# Reworking a Three-Helix Minibinder Against a Bacterial DUF1499 Domain

The target is a DUF1499 domain-containing protein from Bacteria.

Target sequence: MGFCPSSPNCISSEDHDGSHKIAPFQLVKPADEVWRVTRELVSKLPRTRIVTETTDYLHAECRSFLFGFVDDLELQLRPADGVIAIRSAARLGYSDFGVNRRRVESLRADLISRGMVR

Starting binder sequence: QILELVREFLRLFRLAERLLGGEIPDPRAAREQAREYMRRAPDLVRQFERAAREAGEEAREDLRFGIRMLAQYYRLVREKERRLRAQ

Co-folded model of the target and the binder:
């Protein structure tokens, strides 16, 4: 996963800048189990299509309903660190008014409710 | 219709992006385009507000996002126009 550009419409768990930073998903179950559940939940996000999928990496495109704007959601399984690293970013515009952060936090909340992350 | 509102939104969005990205190097032309944005964006906001009242949830969410984006760009484009006037 790449670092965020300077625009405020990107968040990343591996970025150094606090305005772009978000906590990774911290695993409390075996990595492959959490990864499988995470992939399932991503596939159920609104207007979301998984475009690249490997055993430890996932890239999904999330589209707006009217405007055709695309946000990129990227997840990287890091078993040695006990986390899933995350990046979520709009392709266009300057501000996303918190959309990318809310998407990631909604996904985190669902994983917490299933006992998969903390 | 909603499709025409979407087309106008995308046109104004692209115009603002070009203005703020310095893609119109002639200051007089850039100022004219900034004033065009400033004329059209408030009317589109009102049209989005009307459309949002009748829209389903997903369309309403996008229309509200578009209103916030148009307003943010309005402030930036107005500042750009002001600076170009002083040149």
């Amino acid at each position: 996963m790449g670092f965020c550009p300077s625009s405020p419409n990107c968040i990343s768990s591996e970025d150094h800048d606090g305005s772009h930073k978000i906590a990774p998903f911290q695993l409390v179950k075996p990595a492959d189990e959490v990864w499988r559940v995470t992939r399932e939940l991503v596939s159920k996000l609104p207007r979301t299509r998984i475009v690249t999928e490997t055993t430890d990496y996932l890239h999904a495109e999330c589209r707006s309903f009217l405007f055709g704007f695309v946000d990129d959601l990227e997840l990287q399984l890091r078993p040695a660190d006990g986390v899933i690293a995350i990046r979520s970013a709009a392709r266009l515009g300057y501000s996303d008014f918190g959309v990318n952060r809310r998407r990631v936090e909604s996904l985190r909340a669902d994983l917490i409710s299933r006992g998969m992350v903390r | 219709q909603i499709l025409e509102l979407v087309r106008e939104f995308l046109r104004l969005f692209r115009l603002a992006e070009r203005l703020l990205g310095g893609e119109i190097p002639d200051p007089r032309a850039a100022r004219e385009q900034a004033r065009e944005y400033m004329r059209r964006a408030p009317d589109l906001v009102r049209q989005f507000e009307r459309a949002a009242r009748e829209a389903g949830e997903e369309a309403r969410e996008d229309l509200r996002f578009g209103i916030r984006m148009l307003a943010q760009y309005y402030r930036l484009v107005r500042e750009k126009e002001r600076r170009l006037r002083a040149q």

The structures, contacts and effects described here all come from computer modelling; they are plausible, but nobody has checked them at the bench.

## 1. Arg68Leu + Leu76Met

Arg68Leu and Leu76Met, both in helix 3 of the binder, were tested together, and the pair scored above the starting design. Arg68 had lain against the target's Phe97 while sitting close to the target's Arg102, a residue of like charge. Leu68 kept the Phe97 contact without the charge. Met76 reached the target's Tyr94, which Leu76 had not steadily touched. Relief from the repulsion probably helped, though the two swaps were not separated. Both were carried into the template.

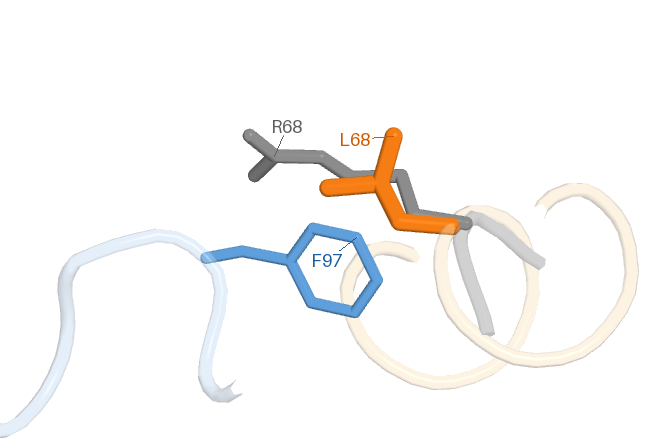
Close-up of Arg68Leu, with the old side chain in gray, the new one in orange and the target's Phe97 in blue. Only one of the repeated predictions is pictured each time, with dashes for its possible hydrogen bonds; a bond that most other predictions lack is treated as absent in the text.

## 2. Glu58Met + Tyr73Leu

This step put Met at position 58 and Leu at 73, both in helix 3. Predicted affinity was lower than the template's. Glu58 had formed a salt bridge with the target's Arg47 while resting on the target's Phe65; Met58 kept only the Phe65 contact. Tyr73 had hydrogen-bonded through its side chain to the backbone of the target's Tyr94, whereas Leu73 could only pack against that residue. Each swap traded a polar interaction for a greasy one, a likely reason for the loss. The template stayed as it was.

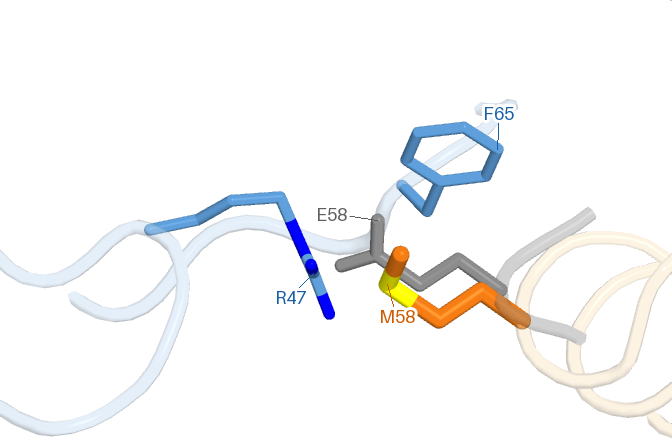
Close-up of Glu58Met beside the target's Arg47 and Phe65.

## 3. Met69Gln + Tyr73Leu

Tyr73Leu came back, now paired with Met69Gln one helical turn earlier. The double swap underperformed the template in silico. Met69 had packed on the target's Phe69 and Phe97. Gln69 held on to Phe97 and gained a hydrogen bond to the backbone of the target's Ser95, but let go of Phe69. Leu73 made no steady contact, so the bond to Tyr94's backbone vanished again. The binder's Glu17 picked up a hydrogen bond to the backbone of the target's Gly93, evidently not enough to compensate. Neither swap was kept.

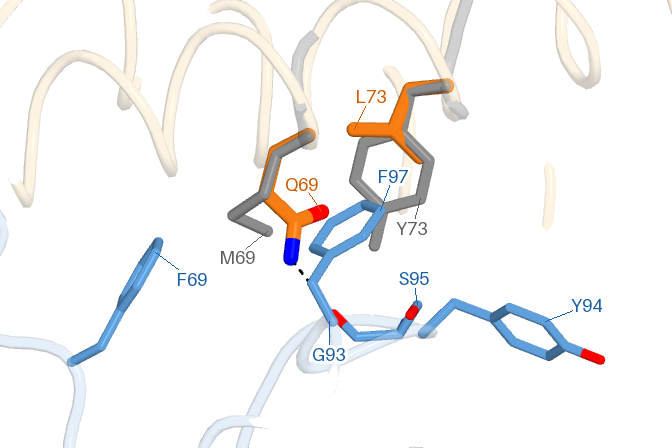
Close-up of Met69Gln and Tyr73Leu near the target's Phe69, Gly93, Tyr94, Ser95 and Phe97.

## 4. Leu10Val + Ala59Leu + Phe65Asp

Three swaps were made at once: Leu10Val in helix 1, and Ala59Leu and Phe65Asp in helix 3. Together they were predicted to diminish binding severely. In the template, Leu10 sat on the target's Phe69, Ala59 on its Phe65 and Leu66, and Phe65 on its Phe69, Asp96, Phe97 and Val99. The model could not place the altered binder reliably, so there are no new contacts to compare. Phe65Asp is the most drastic change chemically, since it puts a negative charge among aromatic residues and near the target's own Asp96, but the step does not isolate it. The template was unchanged.

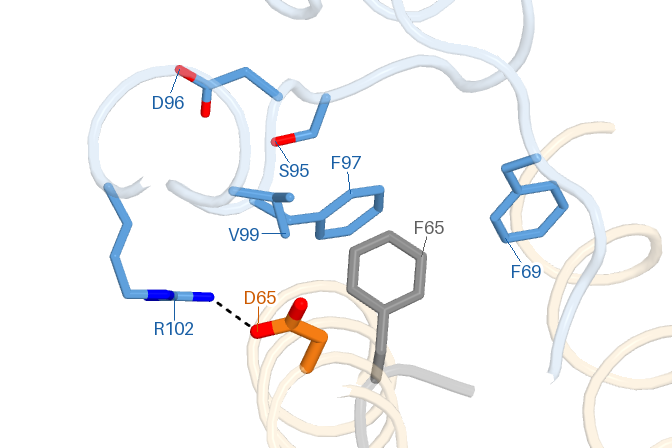
Close-up of Phe65Asp among the target's Phe69, Ser95, Asp96, Phe97, Val99 and Arg102.

## 5. Leu63Ala + Met69Tyr

Helix 3 was altered at two contact positions, Leu63Ala and Met69Tyr. The result scored far below the template. Leu63 had packed on the target's Leu66, and Met69 on its Phe69 and Phe97. No trustworthy docked arrangement emerged for the new version, so how Ala63 and Tyr69 would sit is unknown. Ala is much smaller than Leu and offers less surface to Leu66, which may be part of the problem. Both swaps were dropped.

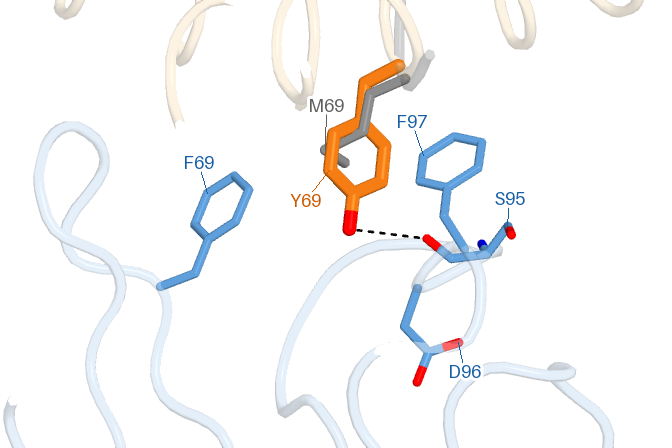
Close-up of Met69Tyr near the target's Phe69, Ser95, Asp96 and Phe97.

## 6. Glu58Gln + Leu63Arg

Here Glu58 became Gln and Leu63 became Arg. Predicted affinity was far lower than the template's. Gln58 still lay against the target's Phe65, but without a charge it lost the salt bridge to the target's Arg47. Arg63 only grazed the target's Leu66, where Leu63 had packed well, and the binder's Ile2 came away from Leu66 too. A charged side chain is a poor partner for a leucine, so both swaps plausibly hurt. The template carried on without them.

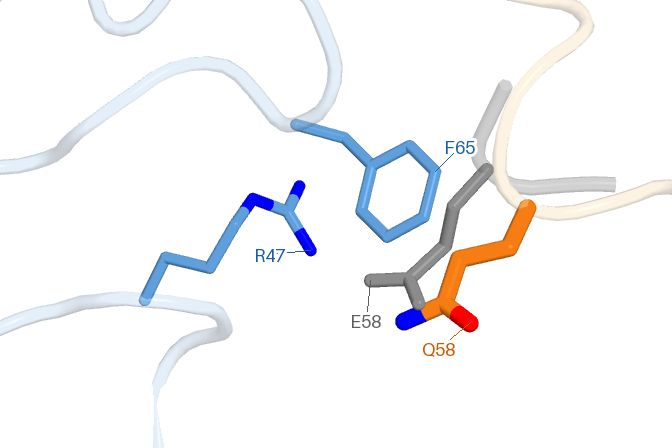
Close-up of Glu58Gln beside the target's Arg47 and Phe65.

## 7. Phe9Tyr + Leu63Tyr + Gln72Arg

Phe9Tyr in helix 1 was combined with Leu63Tyr and Gln72Arg in helix 3. The trio underperformed the template by a wide margin in silico. Yet all three new side chains touched the same target residues as the old: Tyr9 on Phe67 and Phe69, Tyr63 on Leu66, Arg72 on Phe97. The losses were elsewhere, as the binder's Ile2 and Val6 left Leu66 and its Phe65 left the target's Phe69. The contacts do not say which swap caused this. None was adopted.

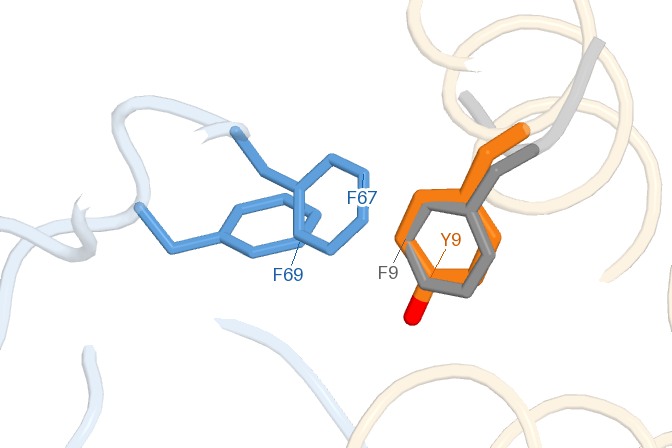
Close-up of Phe9Tyr against the target's Phe67 and Phe69.

## 8. Phe13Tyr + Glu58Asp + Asp62Asn

This step joined Phe13Tyr in helix 1 to Glu58Asp and Asp62Asn in helix 3. It was predicted to diminish binding strongly. Phe13 had packed on the target's Phe69, Leu92 and Gly93; Glu58 had bridged to its Arg47; and Asp62 had hydrogen-bonded to the backbone of its Phe65 and Leu66. The modelled complex was too uncertain to show what replaced these contacts. Asp is shorter than Glu, so it may reach Arg47 less well, but that is only one candidate among three. The template remained in place.

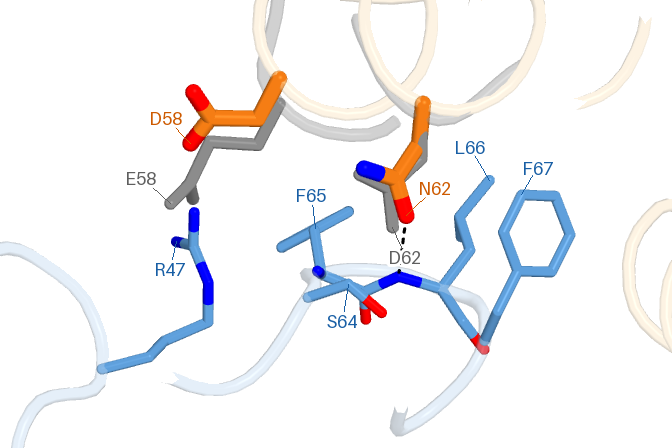
Close-up of Asp62Asn and Glu58Asp near the target's Arg47, Ser64, Phe65, Leu66 and Phe67.

## 9. Leu10Asp + Glu17Tyr

Two helix 1 positions changed, Leu10 to Asp and Glu17 to Tyr. The pair scored far below the template. Leu10 had rested on the target's Phe69, and Asp10 made no steady contact at all. Tyr17 did settle on the target's Gly93, which Glu17 had hardly met, but the binder's Val6 lost its hold on Leu66. A negative charge facing an aromatic ring is the likeliest culprit, so the gain at position 17 cannot be judged alone. Both swaps were set aside.

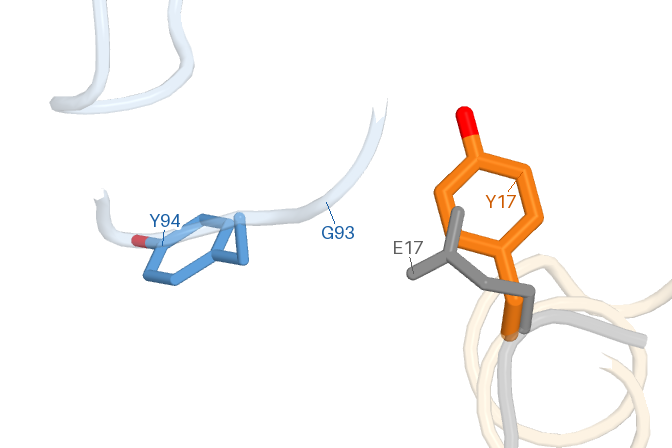
Close-up of Glu17Tyr near the target's Gly93 and Tyr94.

## 10. Gly21Phe + Leu63Phe

Phe was introduced twice, replacing Gly21 in helix 1 and Leu63 in helix 3. The pair outperformed the template in silico. Gly21, with no side chain to offer, had made no steady contact; Phe21 packed on the target's Tyr94. Phe63 stayed on the target's Leu66, although the binder's Ile2 moved off it. The new aromatic contact with Tyr94 is a reasonable explanation, but the step does not divide credit between the swaps. Both entered the template.

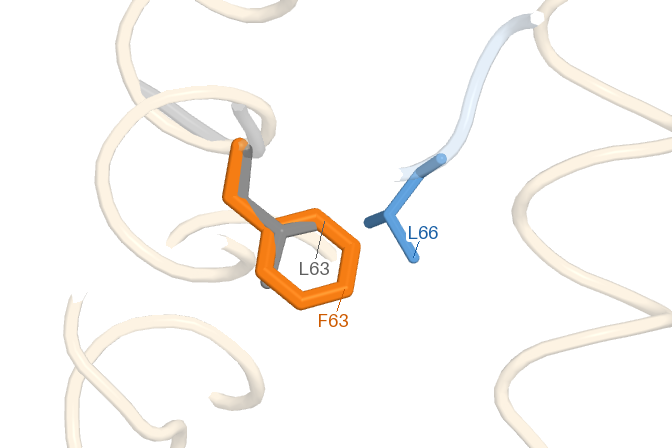
Close-up of Leu63Phe against the target's Leu66.

## 11. Glu17Asn + Leu44Ile + Gln72Glu

Glu17Asn in helix 1, Leu44Ile in helix 2 and Gln72Glu in helix 3 were tried together. Predicted affinity was higher than the template's. Glu72 kept Gln72's contact with the target's Phe97 and added a hydrogen bond to the target's Ser95. Asn17 still just brushed Gly93, and position 44 had no steady target contact before or after. The Ser95 bond is therefore the clearest visible gain, though the other two swaps may have contributed. All three were carried forward.

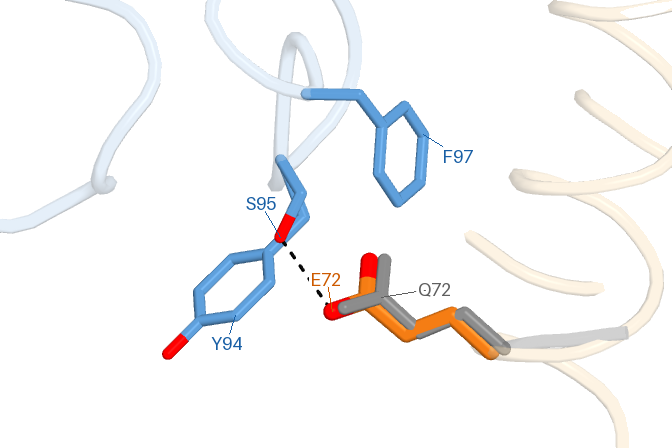
Close-up of Gln72Glu near the target's Tyr94, Ser95 and Phe97.

## 12. Glu58Ile + Ala59Trp

Neighboring residues in helix 3 were replaced, Glu58 by Ile and Ala59 by Trp. The design fell far below the template in predicted affinity. Ile58 lost both the salt bridge to the target's Arg47 and the contact with its Phe65. Trp59 touched Phe65 and Leu66, just as Ala59 had, but Asp62 withdrew from the target's Phe67 and Glu72 lost its bond to Ser95. Trp is far bulkier than Ala and may have disturbed the fit. The template was retained.

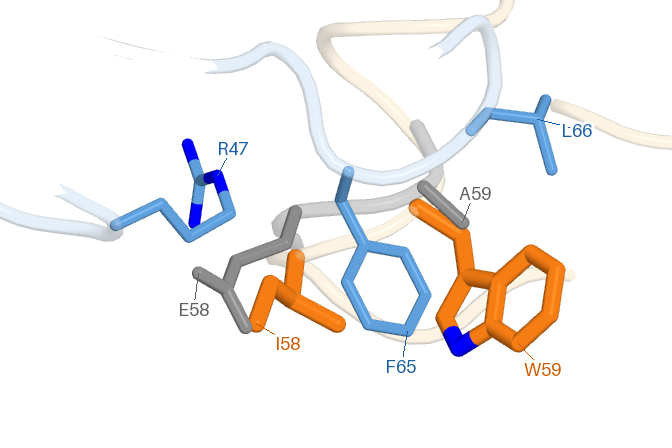
Close-up of Ala59Trp and Glu58Ile near the target's Arg47, Phe65 and Leu66.

## 13. Phe9Trp + Glu58Phe + Glu72Asp

The next combination was Phe9Trp in helix 1 with Glu58Phe and Glu72Asp in helix 3. It was predicted to diminish binding greatly. The template had Phe9 on the target's Phe67 and Phe69, Glu58 bridged to Arg47, and Glu72 bonded to Ser95. No dependable pose was obtained, so the fate of those contacts is unclear. Phe58 cannot form a salt bridge, which probably counted against it. Nothing was carried over.

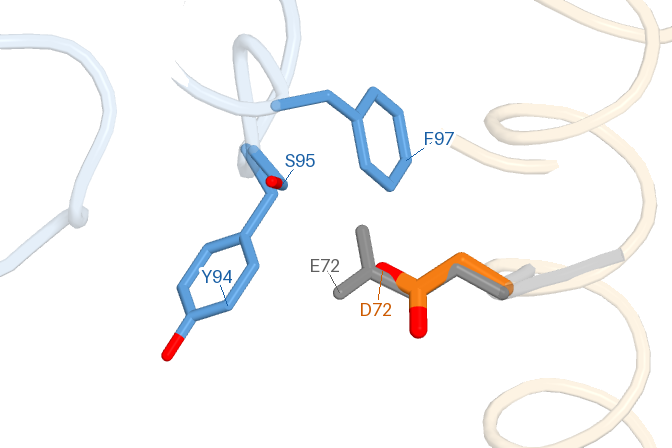
Close-up of Glu72Asp near the target's Tyr94, Ser95 and Phe97.

## 14. Phe9Leu + Phe63Ile

Two aromatic residues gave way to aliphatic ones, Phe9Leu in helix 1 and Phe63Ile in helix 3. The pair scored below the template. Leu9 held the target's Phe67 but lost its Phe69, while Ile63 stayed on Leu66. Asp62 also gained a contact with the target's Ser64. The smaller, non-aromatic side chain at position 9 probably covered less of the phenylalanine pair. The template kept both of its Phe residues.

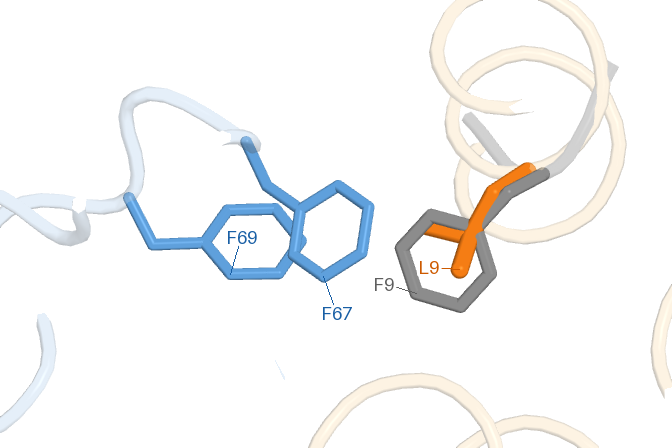
Close-up of Phe9Leu beside the target's Phe67 and Phe69.

## 15. Phe21Gly + Phe63Leu

This step returned positions 21 and 63 to their starting residues, with every other adopted swap left in place. It underperformed the template heavily in silico. Gly21 gave up the contact with the target's Tyr94, and Leu63 still packed on Leu66. The hydrogen bond from Glu72 to Ser95 disappeared as well. Losing an aromatic side chain opposite Tyr94 fits the result, but once more the two positions moved together. The reversal was not adopted.

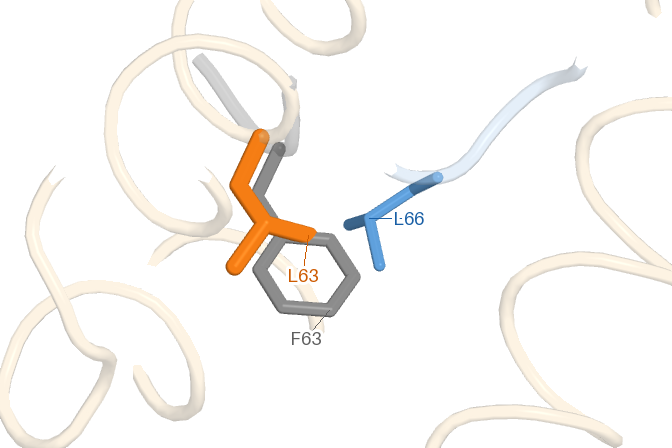
Close-up of Phe63Leu against the target's Leu66.

## 16. Phe9Ala + Phe21Leu

Helix 1 was trimmed at two places, Phe9 to Ala and Phe21 to Leu. Predicted affinity dropped far below the template's. Ala9 made only slight contact with the target's Phe67 and none with its Phe69. Leu21 remained on Tyr94. Around them, the binder's Phe13 shifted from Leu92 and Gly93 toward Phe67, and Glu72 again lost its bond to Ser95. The small Ala probably left the target's phenylalanines poorly covered. The template stood.

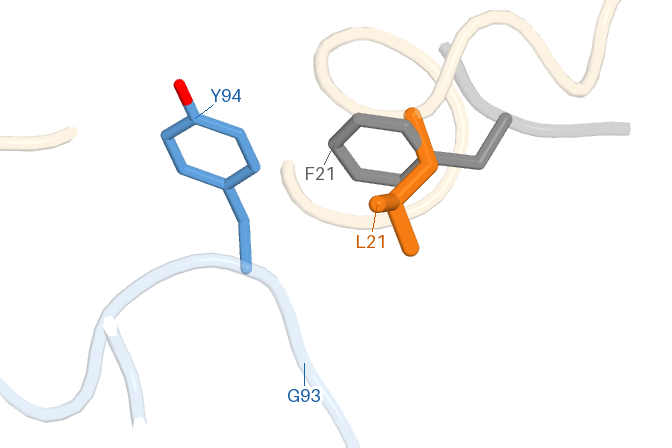
Close-up of Phe21Leu near the target's Gly93 and Tyr94.

## The final design

The best design overall is the template set in step 11, predicted to bind far better than the starting binder. It carries Glu17Asn, Gly21Phe, Leu44Ile, Leu63Phe, Arg68Leu, Gln72Glu and Leu76Met.

Final binder sequence: QILELVREFLRLFRLANRLLFGEIPDPRAAREQAREYMRRAPDIVRQFERAAREAGEEAREDFRFGILMLAEYYRMVREKERRLRAQ

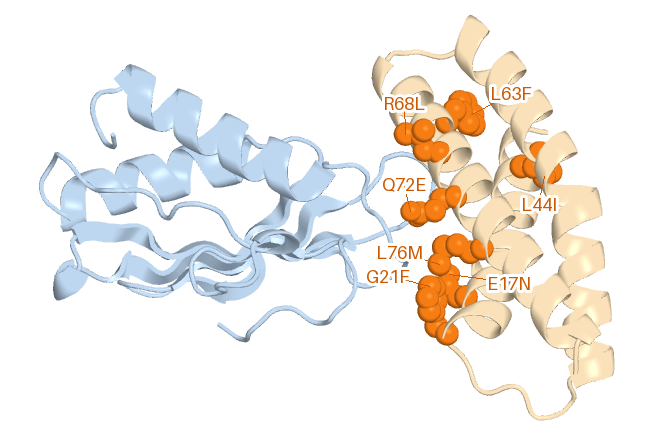
The whole final complex, with the target in pale blue, the binder in pale orange and the side chains that differ from the start shown as orange spheres.

## What this target wants from a binder

The predictions favor a largely hydrophobic face on helices 1 and 3, set against the target's exposed Phe65, Leu66, Phe67, Phe69, Tyr94 and Phe97, with a few well-placed polar groups.

On helix 1, position 9 favors Phe: Tyr, Trp, Leu and Ala all lost, though always in company. Position 10 suits Leu, and a charge there looks risky. Position 21 appears to want Phe against Tyr94, as the pair containing it gained and its reversal lost heavily.

On helix 3, position 63 favors Phe against Leu66. Leu served in the earlier template, while Ala, Arg, Tyr and Ile all appeared in losing combinations. Position 68 seems better uncharged, given the target's nearby Arg102. Phe65 and Met69 also look worth keeping, although their replacements were never tested alone.

The polar positions are more exacting. Glu58, opposite Arg47, lost in every combination that replaced it, even with the similar Gln or Asp. Tyr73 is best left able to bond to Tyr94's backbone, since Leu there lost twice. Glu72 suits Ser95, while Asp and Arg at that position came only with losing sets.

What the predictions advise against is charge facing the phenylalanines, bulk at position 59, and giving up Glu58's salt bridge for extra hydrophobic surface. Because the swaps came in groups, these remain preferences to test one at a time.